# Side-chain swaps in a minibinder for a bacterial DUF488 protein

The target is a bacterial DUF488 domain-containing protein.

Target sequence: MSAKNYYTVLTIGHSGLELPRFIDRLQRRGIDLVVDVRSYPYSTFAEWFNRDRIENSLRRQGIEYVFMGSQLGALTEDGRFDYIRREKDHAYQTGISRLLEYAQRYHVAVMSSEGDYRLSHRHHLIAQTLLRLSVNVVHITEDDADENATADLFHSVKEEA

Starting binder: MKRFSDEEILKILEDEKYRELIFKYVKELIKEFGLTEEQAINLVFLGAAQLREELGEPTDADELFAYFEDNLDKVINEIKENYRELKKENEQ

Predicted starting complex, target first:
């Protein structure tokens, strides 16, 4: 367990950020892999974050991209936002294992749509799982600051039940 | 009802004609209900799954697209009514 505390995974929300600003935030932190955890990697209002466009843009800057929304996206099988059920999904558990494999080789940022991490499954689902696994998680905030993720008290109570 | 798999949804959204059609309704749902893009996309694909079930096995992708083009408005309106009732229950 103590050896696993060396993993650090960052998170970021793309929101409607202009692409140069988004890439600058990644580059200043030395991120070399973006893991896209949106269930559907398309944005209605910020089309430069559509999957193939963002993938191409990142790779031109030396940043790798992988889509993992099928495993790490918020939606359950029946299309609901139910993190209790989602955490039990085999696909999600396999996705977390693969994310940790990436974090051994890359400086990883997990990307979702919402600018505010408090509105996103990247915090309430993925970060909570990682924190329980003793993985450091750092949110890149809307204001371009680094904030350590903290455990959700709701998750702690649920585990005791 | 058989849902669209994530792989199916991704392939549909790669097609510009399908994406434009789907996002027309995604924008409506976001505007009316304040949904996230993921929530709105999920609701539209629930409606599309209903239409696919009604159509049966299409002979090709053009038949499926035409059916969606003609009928998504109906099922999205039904979804809007259901969502309005859910919001009323949560607010009451």
């Amino acid at each position: 367990m103590s050896a696993k505390n060396y993993y650090t995974v960052l998170t970021i929300g793309h929101s409607g950020l202009e692409l140069p600003r988004f890439i600058d935030r990644l580059q200043r932190r030395g991120i070399d892999l973006v893991v896209d955890v949106r269930s559907y990697p398309y944005s209605t209002f910020a089309e430069w974050f559509n999957r193939d466009r963002i993938e191409n843009s990142l790779r031109r800057q030396g940043i790798e991209y992988v889509f993992m929304g099928s495993q790490l996206g918020a939606l359950t099988e029946d299309g609901r936002f139910d993190y209790i059920r989602r955490e039990k999904d085999h696909a999600y558990q396999t996705g977390i294992s693969r994310l940790l494999e990436y974090a051994q080789r890359y400086h990883v940022a997990v990307m979702s749509s919402e600018g505010d991490y408090r509105l996103s499954h990247r915090h309430h689902l993925i970060a909570q799982t990682l924190l329980r696994l003793s993985v450091n998680v750092v949110h890149i905030t809307e204001d371009d600051a680094d904030e350590n993720a903290t455990a959700d008290l709701f998750h702690s109570v649920k585990e005791e039940a | 009802m058989k849902r669209f798999s994530d792989e199916e949804i991704l392939k549909i959204l790669e097609d510009e004609k399908y994406r434009e059609l789907i996002f027309k309704y995604v924008k409506e749902l976001i505007k009316e209900f304040g949904l996230t893009e993921e929530q709105a996309i999920n609701l539209v694909f629930l409606g599309a799954a209903q239409l696919r079930e009604e159509l049966g096995e299409p002979t090709d992708a053009d038949e499926l697209f035409a059916y969606f083009e003609d009928n998504l408005d109906k099922v999205i309106n039904e979804i809007k009514e259901n969502y309005r009732e859910l919001k009323k229950e949560n607010e009451q």

All structures and outcomes here are computed predictions, and none is measured in an experiment.

## The binder's helices and opening loop

What does swapping L to I at position 13, in the binder's first helix, do to predicted affinity? The starting design has no reliable placement on the target, so L13 has no known partners.

It lowers it. The variant cannot be placed either, so contacts offer no explanation. The starting design remains the template, the best design so far, on which each trial builds.

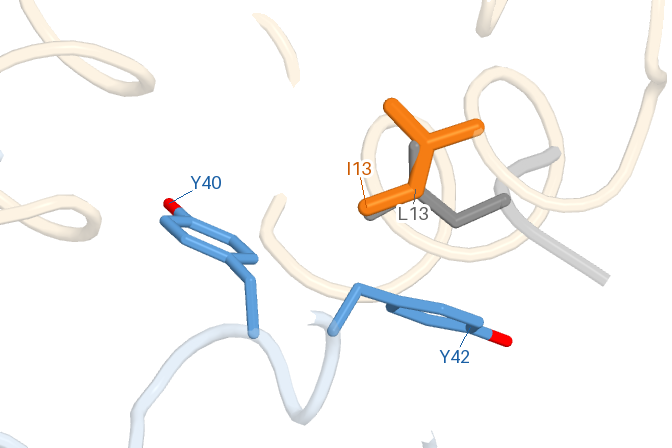
L to I at position 13 near target Y40 and Y42, with the old side chain gray, the new one orange and target residues blue. In every panel, a dashed line is a polar contact in that particular model; some don't hold up in repeat predictions, and the text doesn't count them.

Is the binder expected to do worse with R to I at position 19, in helix 2, and E to S at position 37, in helix 3? Neither old residue has contacts that can be assigned.

Yes, predicted binding is weaker, and the template stays. Two charges are gone, but with the placement still uncertain, neither loss can be singled out.

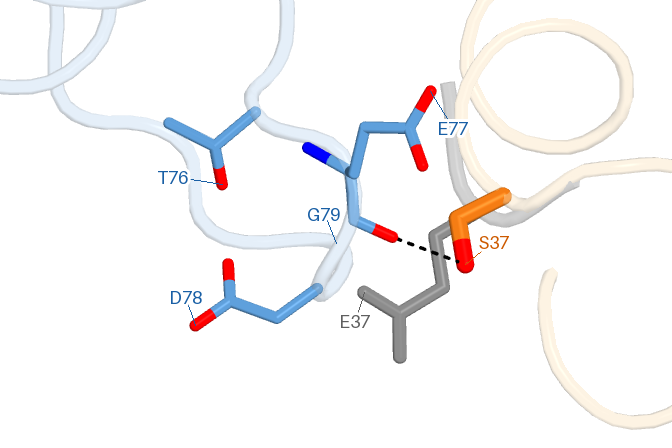
E to S at position 37 near target T76, E77, D78 and G79, with the old binder laid onto the new pose.

Is I to A at position 9, another helix 1 residue without defined partners, harmful or helpful?

It is predicted to help, and A9 enters the template. The binder now has a credible placement, with A9 grazing target Y40. The smaller side chain may leave room for that ring.

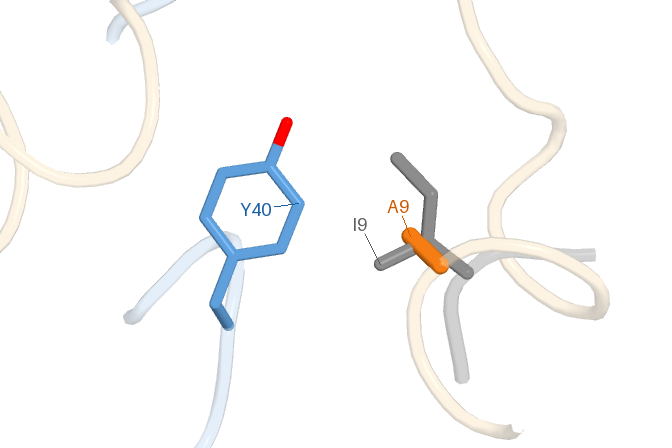
I to A at position 9 beside target Y40.

Would D to K at position 6 and L to E at position 10 disrupt modelled binding? In helix 1, D6 hydrogen-bonds to target S70, and L10 rests against target P41 and F67.

Yes, severely in the prediction, so both are dropped. The binder loses its defined placement. A carboxylate facing nonpolar proline and phenylalanine is a likely cause, though the charge reversal at position 6 may contribute.

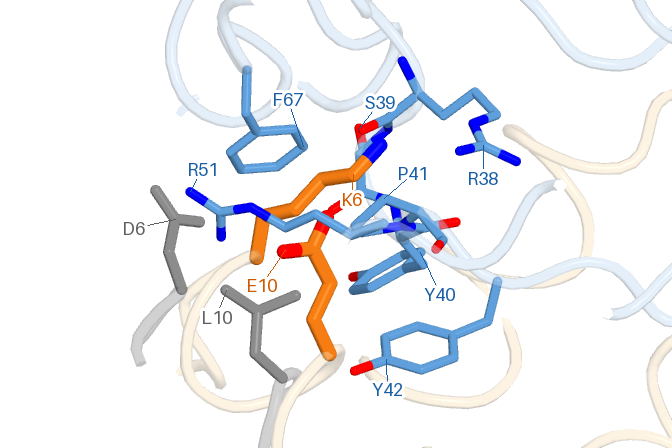
L to E at position 10 and D to K at position 6, laid onto the template's pose, with target R38 through Y42, R51 and F67.

## Around the target's S39 to F45 loop

How do R to N at position 3 and E to L at position 37 affect computed affinity? The binder's R3, in its opening loop, brushes target Y40, L75, T76, E77 and G79. Its E37 lies against target S43, T44 and F45, hydrogen-bonding to the side chain and backbone of T44.

Predicted affinity falls sharply, and the template stands. No dependable arrangement emerges. Leucine's side chain cannot accept hydrogen bonds, which plausibly costs the binder its hold on target T44.

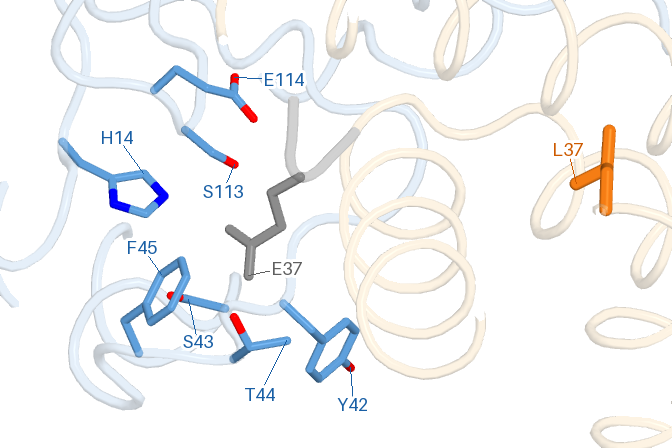
E to L at position 37, laid onto the template's pose, near target S43, T44 and F45.

Should predicted binding suffer if R to N at position 3 comes instead with F to L at position 45? Binder R3 has only those light contacts, while binder F45, in helix 3, leans on target Y40.

No, this variant is expected to bind better and becomes the template. The binder shifts, leaving its N3 without a steady partner and its L45 against target S39. Binder L10 gains packing with target Y40, binder L13 trades packing on target Y40 and Y42 for a backbone hydrogen bond to Y40, and binder E14 forms a salt bridge with target R51. The gain may come from this rearrangement. Since N3 is tolerated here, L37 is the likelier culprit in the previous trial.

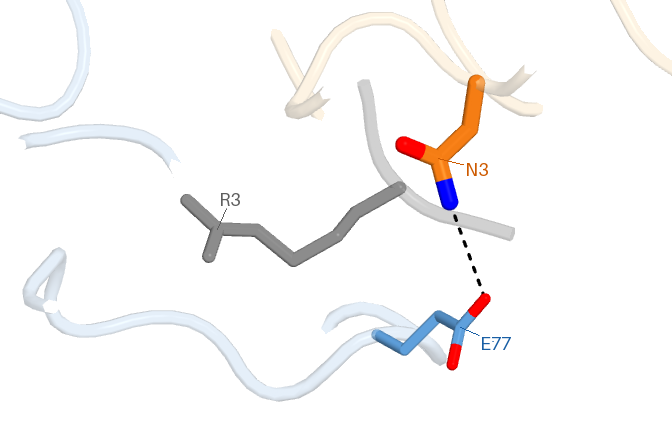
R to N at position 3 near target E77, with the old binder laid onto the new pose.

Do I to L at position 41 and L to V at position 45 harm or help the complex? Binder I41 sits against target Y40, and binder L45 against target S39.

They greatly harm the modelled complex and are discarded. The placement becomes uncertain. Both swaps stay nonpolar, which suggests that this face of helix 3 depends on side-chain shape and reach.

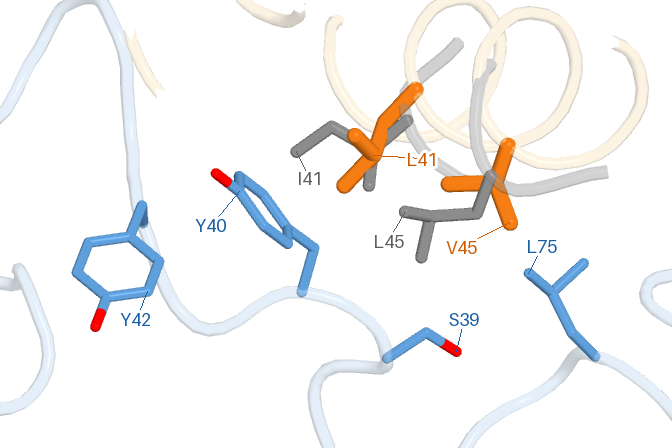
L to V at position 45 and I to L at position 41, with target S39, Y40, Y42 and L75.

Would F to N at position 23 and N to E at position 42 upset computed binding? Binder F23, in helix 2, covers target Y40, Y42, S43 and T44. Binder N42 hydrogen-bonds to target S39 and contacts target F81.

Yes, predicted binding is far weaker, so the template holds. No clear pose survives. Asparagine probably cannot replace the broad ring, and glutamate brings a charge beside an aromatic residue; either could be responsible.

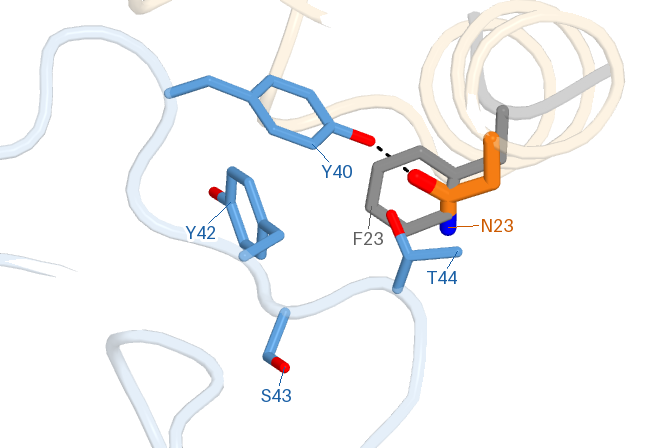
F to N at position 23, with target Y40, Y42, S43 and T44.

## Target Y40 and the stretch from S70 to F81

What happens to modelled affinity with N to R at position 3 and D to P at position 6? Binder N3 has no lasting contact, and binder D6 now only skims target S70.

Predicted affinity rises, and both swaps join the template. Binder R3 finds no steady partner, while P6 lightly meets target S70 and E77. Binder L45 gains target L75, and binder L46 loses target G79. These small changes explain little, though proline often suits the start of a helix and may steady this one.

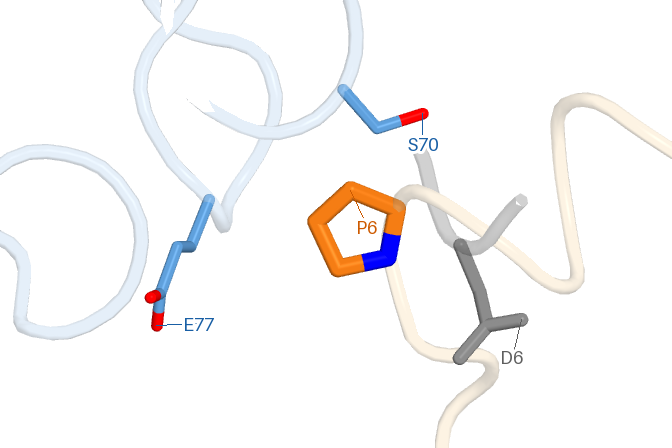
D to P at position 6, with target S70 and E77.

Is a variant with E to Q at position 38 and L to F at position 45 expected to bind worse than the template? Binder E38 hydrogen-bonds to the backbone of target S113 but lies against the similarly charged target E114. Binder L45 contacts target S39, Y40 and L75.

No, it is predicted to bind better, and both are kept. In a shifted pose, binder Q38 hydrogen-bonds to the backbone of target S39 and Y40, and both new side chains press against Y40. Binder R3 now bonds to the backbone of target G79. A neutral amide plausibly relieves the repulsion while adding a hydrogen-bond donor, but the restored ring may share the credit.

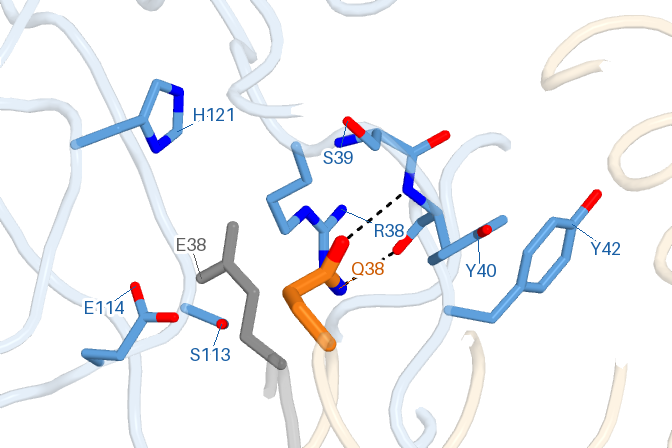
E to Q at position 38, with target residues including S39, Y40, S113 and E114.

Are Q to L at position 39 and I to K at position 41 harmful or helpful? Binder Q39 lies against target F81, and binder I41 against target Y40.

They are very harmful in the prediction, and neither is kept. The binder no longer settles into a clear position. A charged lysine probably suits the packing around target Y40 poorly, although the swap at position 39 may also matter.

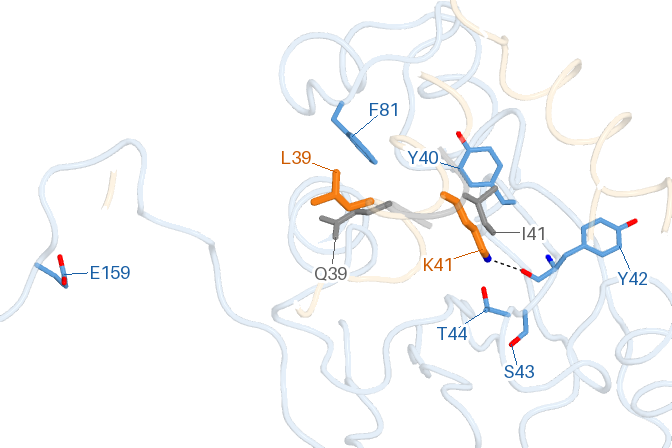
I to K at position 41 and Q to L at position 39, with target residues including Y40, Y42 and F81.

## Helix 1 and the target's tyrosines

Would L to F at both positions 10 and 13 disrupt predicted binding? Binder L10 fits against target P41 and F67, and binder L13 against target Y40 and Y42.

Yes, modelled binding weakens, and the leucines stay. The binder moves: its F10 has no steady contact, and its F13 keeps target Y40, adding a backbone hydrogen bond, but loses Y42. The rings may be too bulky for the original fit.

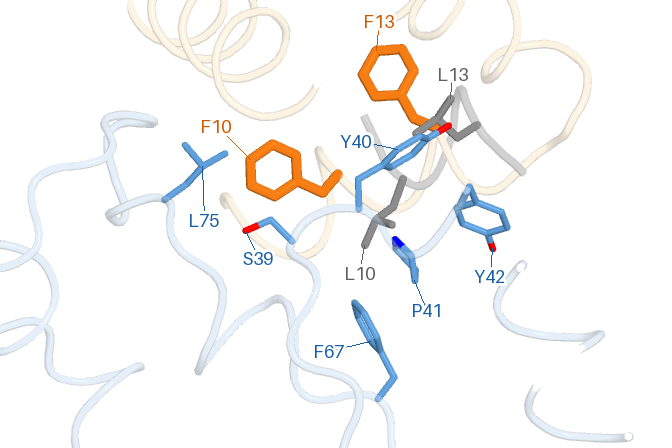
L to F at positions 10 and 13, with target residues including Y40, P41, Y42 and F67.

What do E to D at position 7 and L to H at position 43 do to computed affinity? Neither old residue touches the target consistently.

Nothing meaningful; predicted affinity holds steady and the template is unchanged. Binder D7 hydrogen-bonds to target S70, binder H43 grazes target A161, and binder E14 pairs with target R51. The new polar contacts may merely replace similar ones with water.

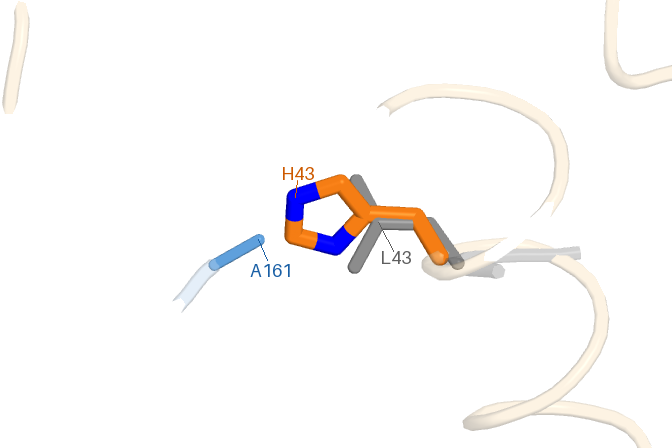
L to H at position 43 near target A161.

Is L to F at position 13 alone predicted to leave the binder worse off? Again, the leucine spans target Y40 and Y42.

Yes, it is expected to bind worse than the template and is set aside. Binder F13 again bonds through its backbone to target Y40 and loses Y42. As the pose shifts, binder R3 lets go of target G79, and binder A9 of target Y40. This swap alone is thus enough to do harm, probably through bulk, even though binder E14 gains a salt bridge with target R51.

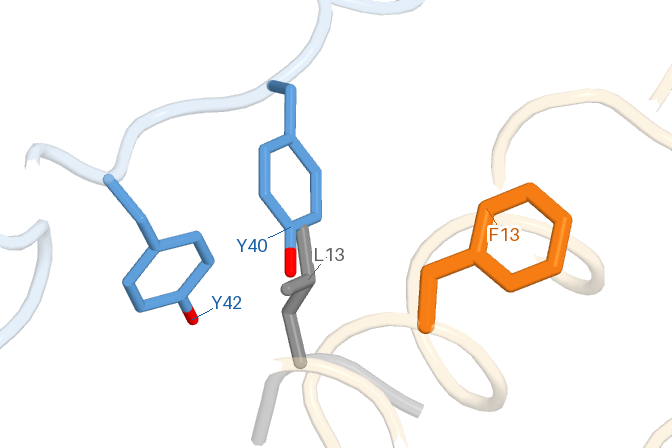
L to F at position 13, with target Y40 and Y42.

## Target Y42 to F45 and the interface rim

Is R to F at position 19 with I to L at position 30 good or bad for the complex? In binder helix 2, R19 lies along target Y42, and I30 meets target F45.

It is predicted to be very bad, so the template stays. No trustworthy pose remains. A rigid ring may not follow the tyrosine as flexible, charged arginine can, or leucine may disturb the helix packing.

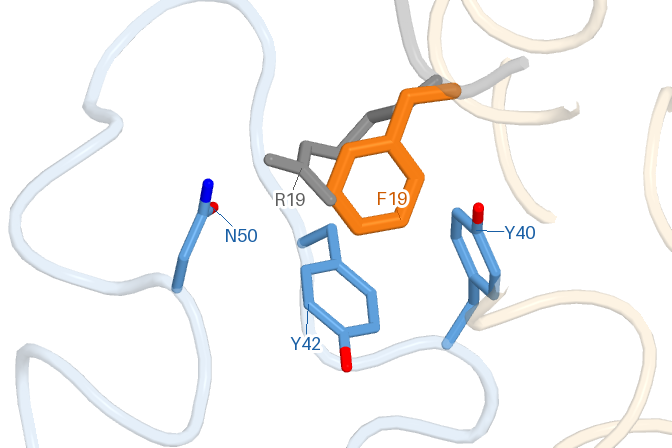
R to F at position 19, with target Y40, Y42 and N50.

Would E to V at position 37 and Y to H at position 83 disturb modelled binding? Binder E37 hydrogen-bonds to target S43 and the backbone of target T44. Binder Y83, in helix 4, just reaches target E160.

Yes, computed binding drops steeply, and both are rejected. The placement is lost. Serine, leucine and valine at position 37 have each appeared in a losing pair, which suggests, without isolating it, that glutamate's reach and hydrogen bonds matter.

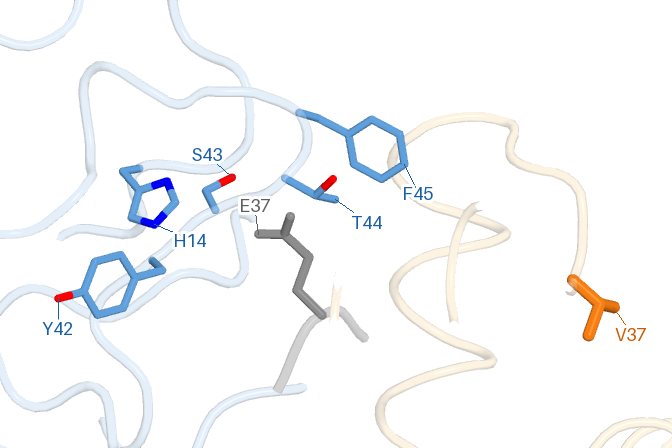
E to V at position 37, laid onto the template's pose, with target H14 and Y42 through F45.

How does computed affinity respond to L to I at position 13 with V to A at position 26? Binder L13 contacts target Y40 and Y42, while binder V26, in helix 2, brushes target T44.

Predicted affinity rises, making this the template. Both new residues keep the same partners. Binder E37 gains a hydrogen bond to target T44 and binder P6 settles against target L75, while contacts with target G79, F45 and F81 are lost by binder R3, I30 and Q39 respectively. Alanine may let the target loop sit closer. Since I13 alone hurts the starting design, either A26 supplies the gain or isoleucine's effect depends on its surroundings.

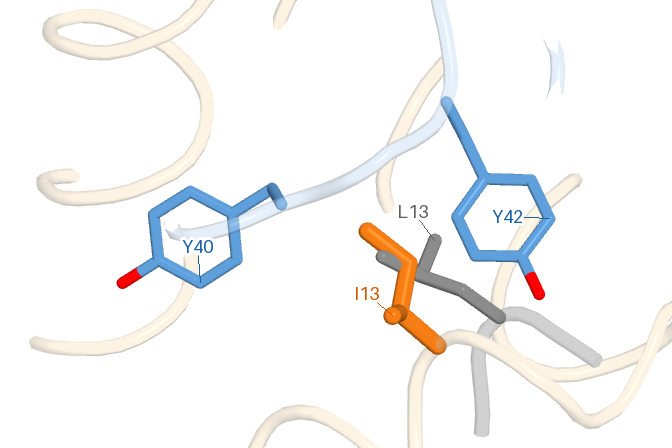
L to I at position 13 beside target Y40 and Y42.

Is the variant with F to V at position 4 expected to bind worse than the template? In the binder's opening loop, F4 makes only glancing contact with target L75 and G79.

Yes, predicted binding is much weaker, so F4 stays. The variant has no reliable pose. Such faint contacts do not explain the loss; the ring may support the binder's own structure.

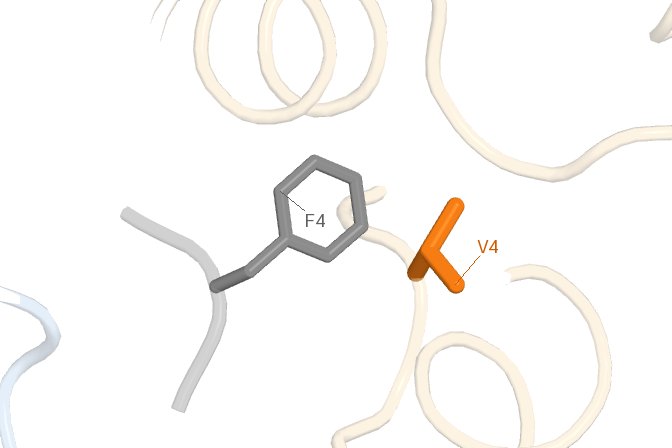
F to V at position 4, laid onto the template's pose, with no target residue close enough to draw.

## The whole interface

The best design overall is predicted to bind far better than the start. It carries D to P at position 6, I to A at 9, L to I at 13, V to A at 26 and E to Q at 38.

Final binder: MKRFSPEEALKIIEDEKYRELIFKYAKELIKEFGLTEQQAINLVFLGAAQLREELGEPTDADELFAYFEDNLDKVINEIKENYRELKKENEQ

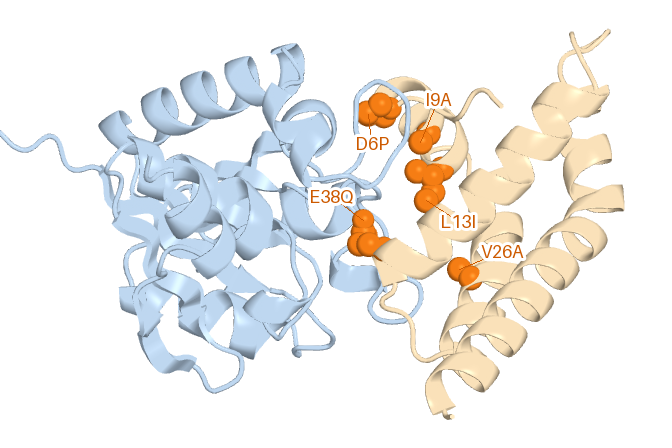
The final complex, with the target pale blue, the binder pale orange and side chains that differ from the start as orange spheres.

The predictions favor a binder that surrounds the target's S39 to F45 loop, especially Y40 and Y42. On the binder, packing comes from aliphatic L10, I13 and I41, aromatic F23 and F45, and the long side chain of R19. Hydrogen bonds come from glutamate at position 37, reaching target S43 and T44, and neutral amides at 38 and 42, around target S39 and Y40. Small residues at binder positions 9 and 26, proline at 6 and phenylalanine at 4 complete the favored pattern.

The predictions disfavor a ring at binder position 13 and valine at 4. Paired swaps also argue, less directly, against charges at binder positions 10, 41 and 42, an acid at 38 near target E114, and giving up the binder's F23 or E37.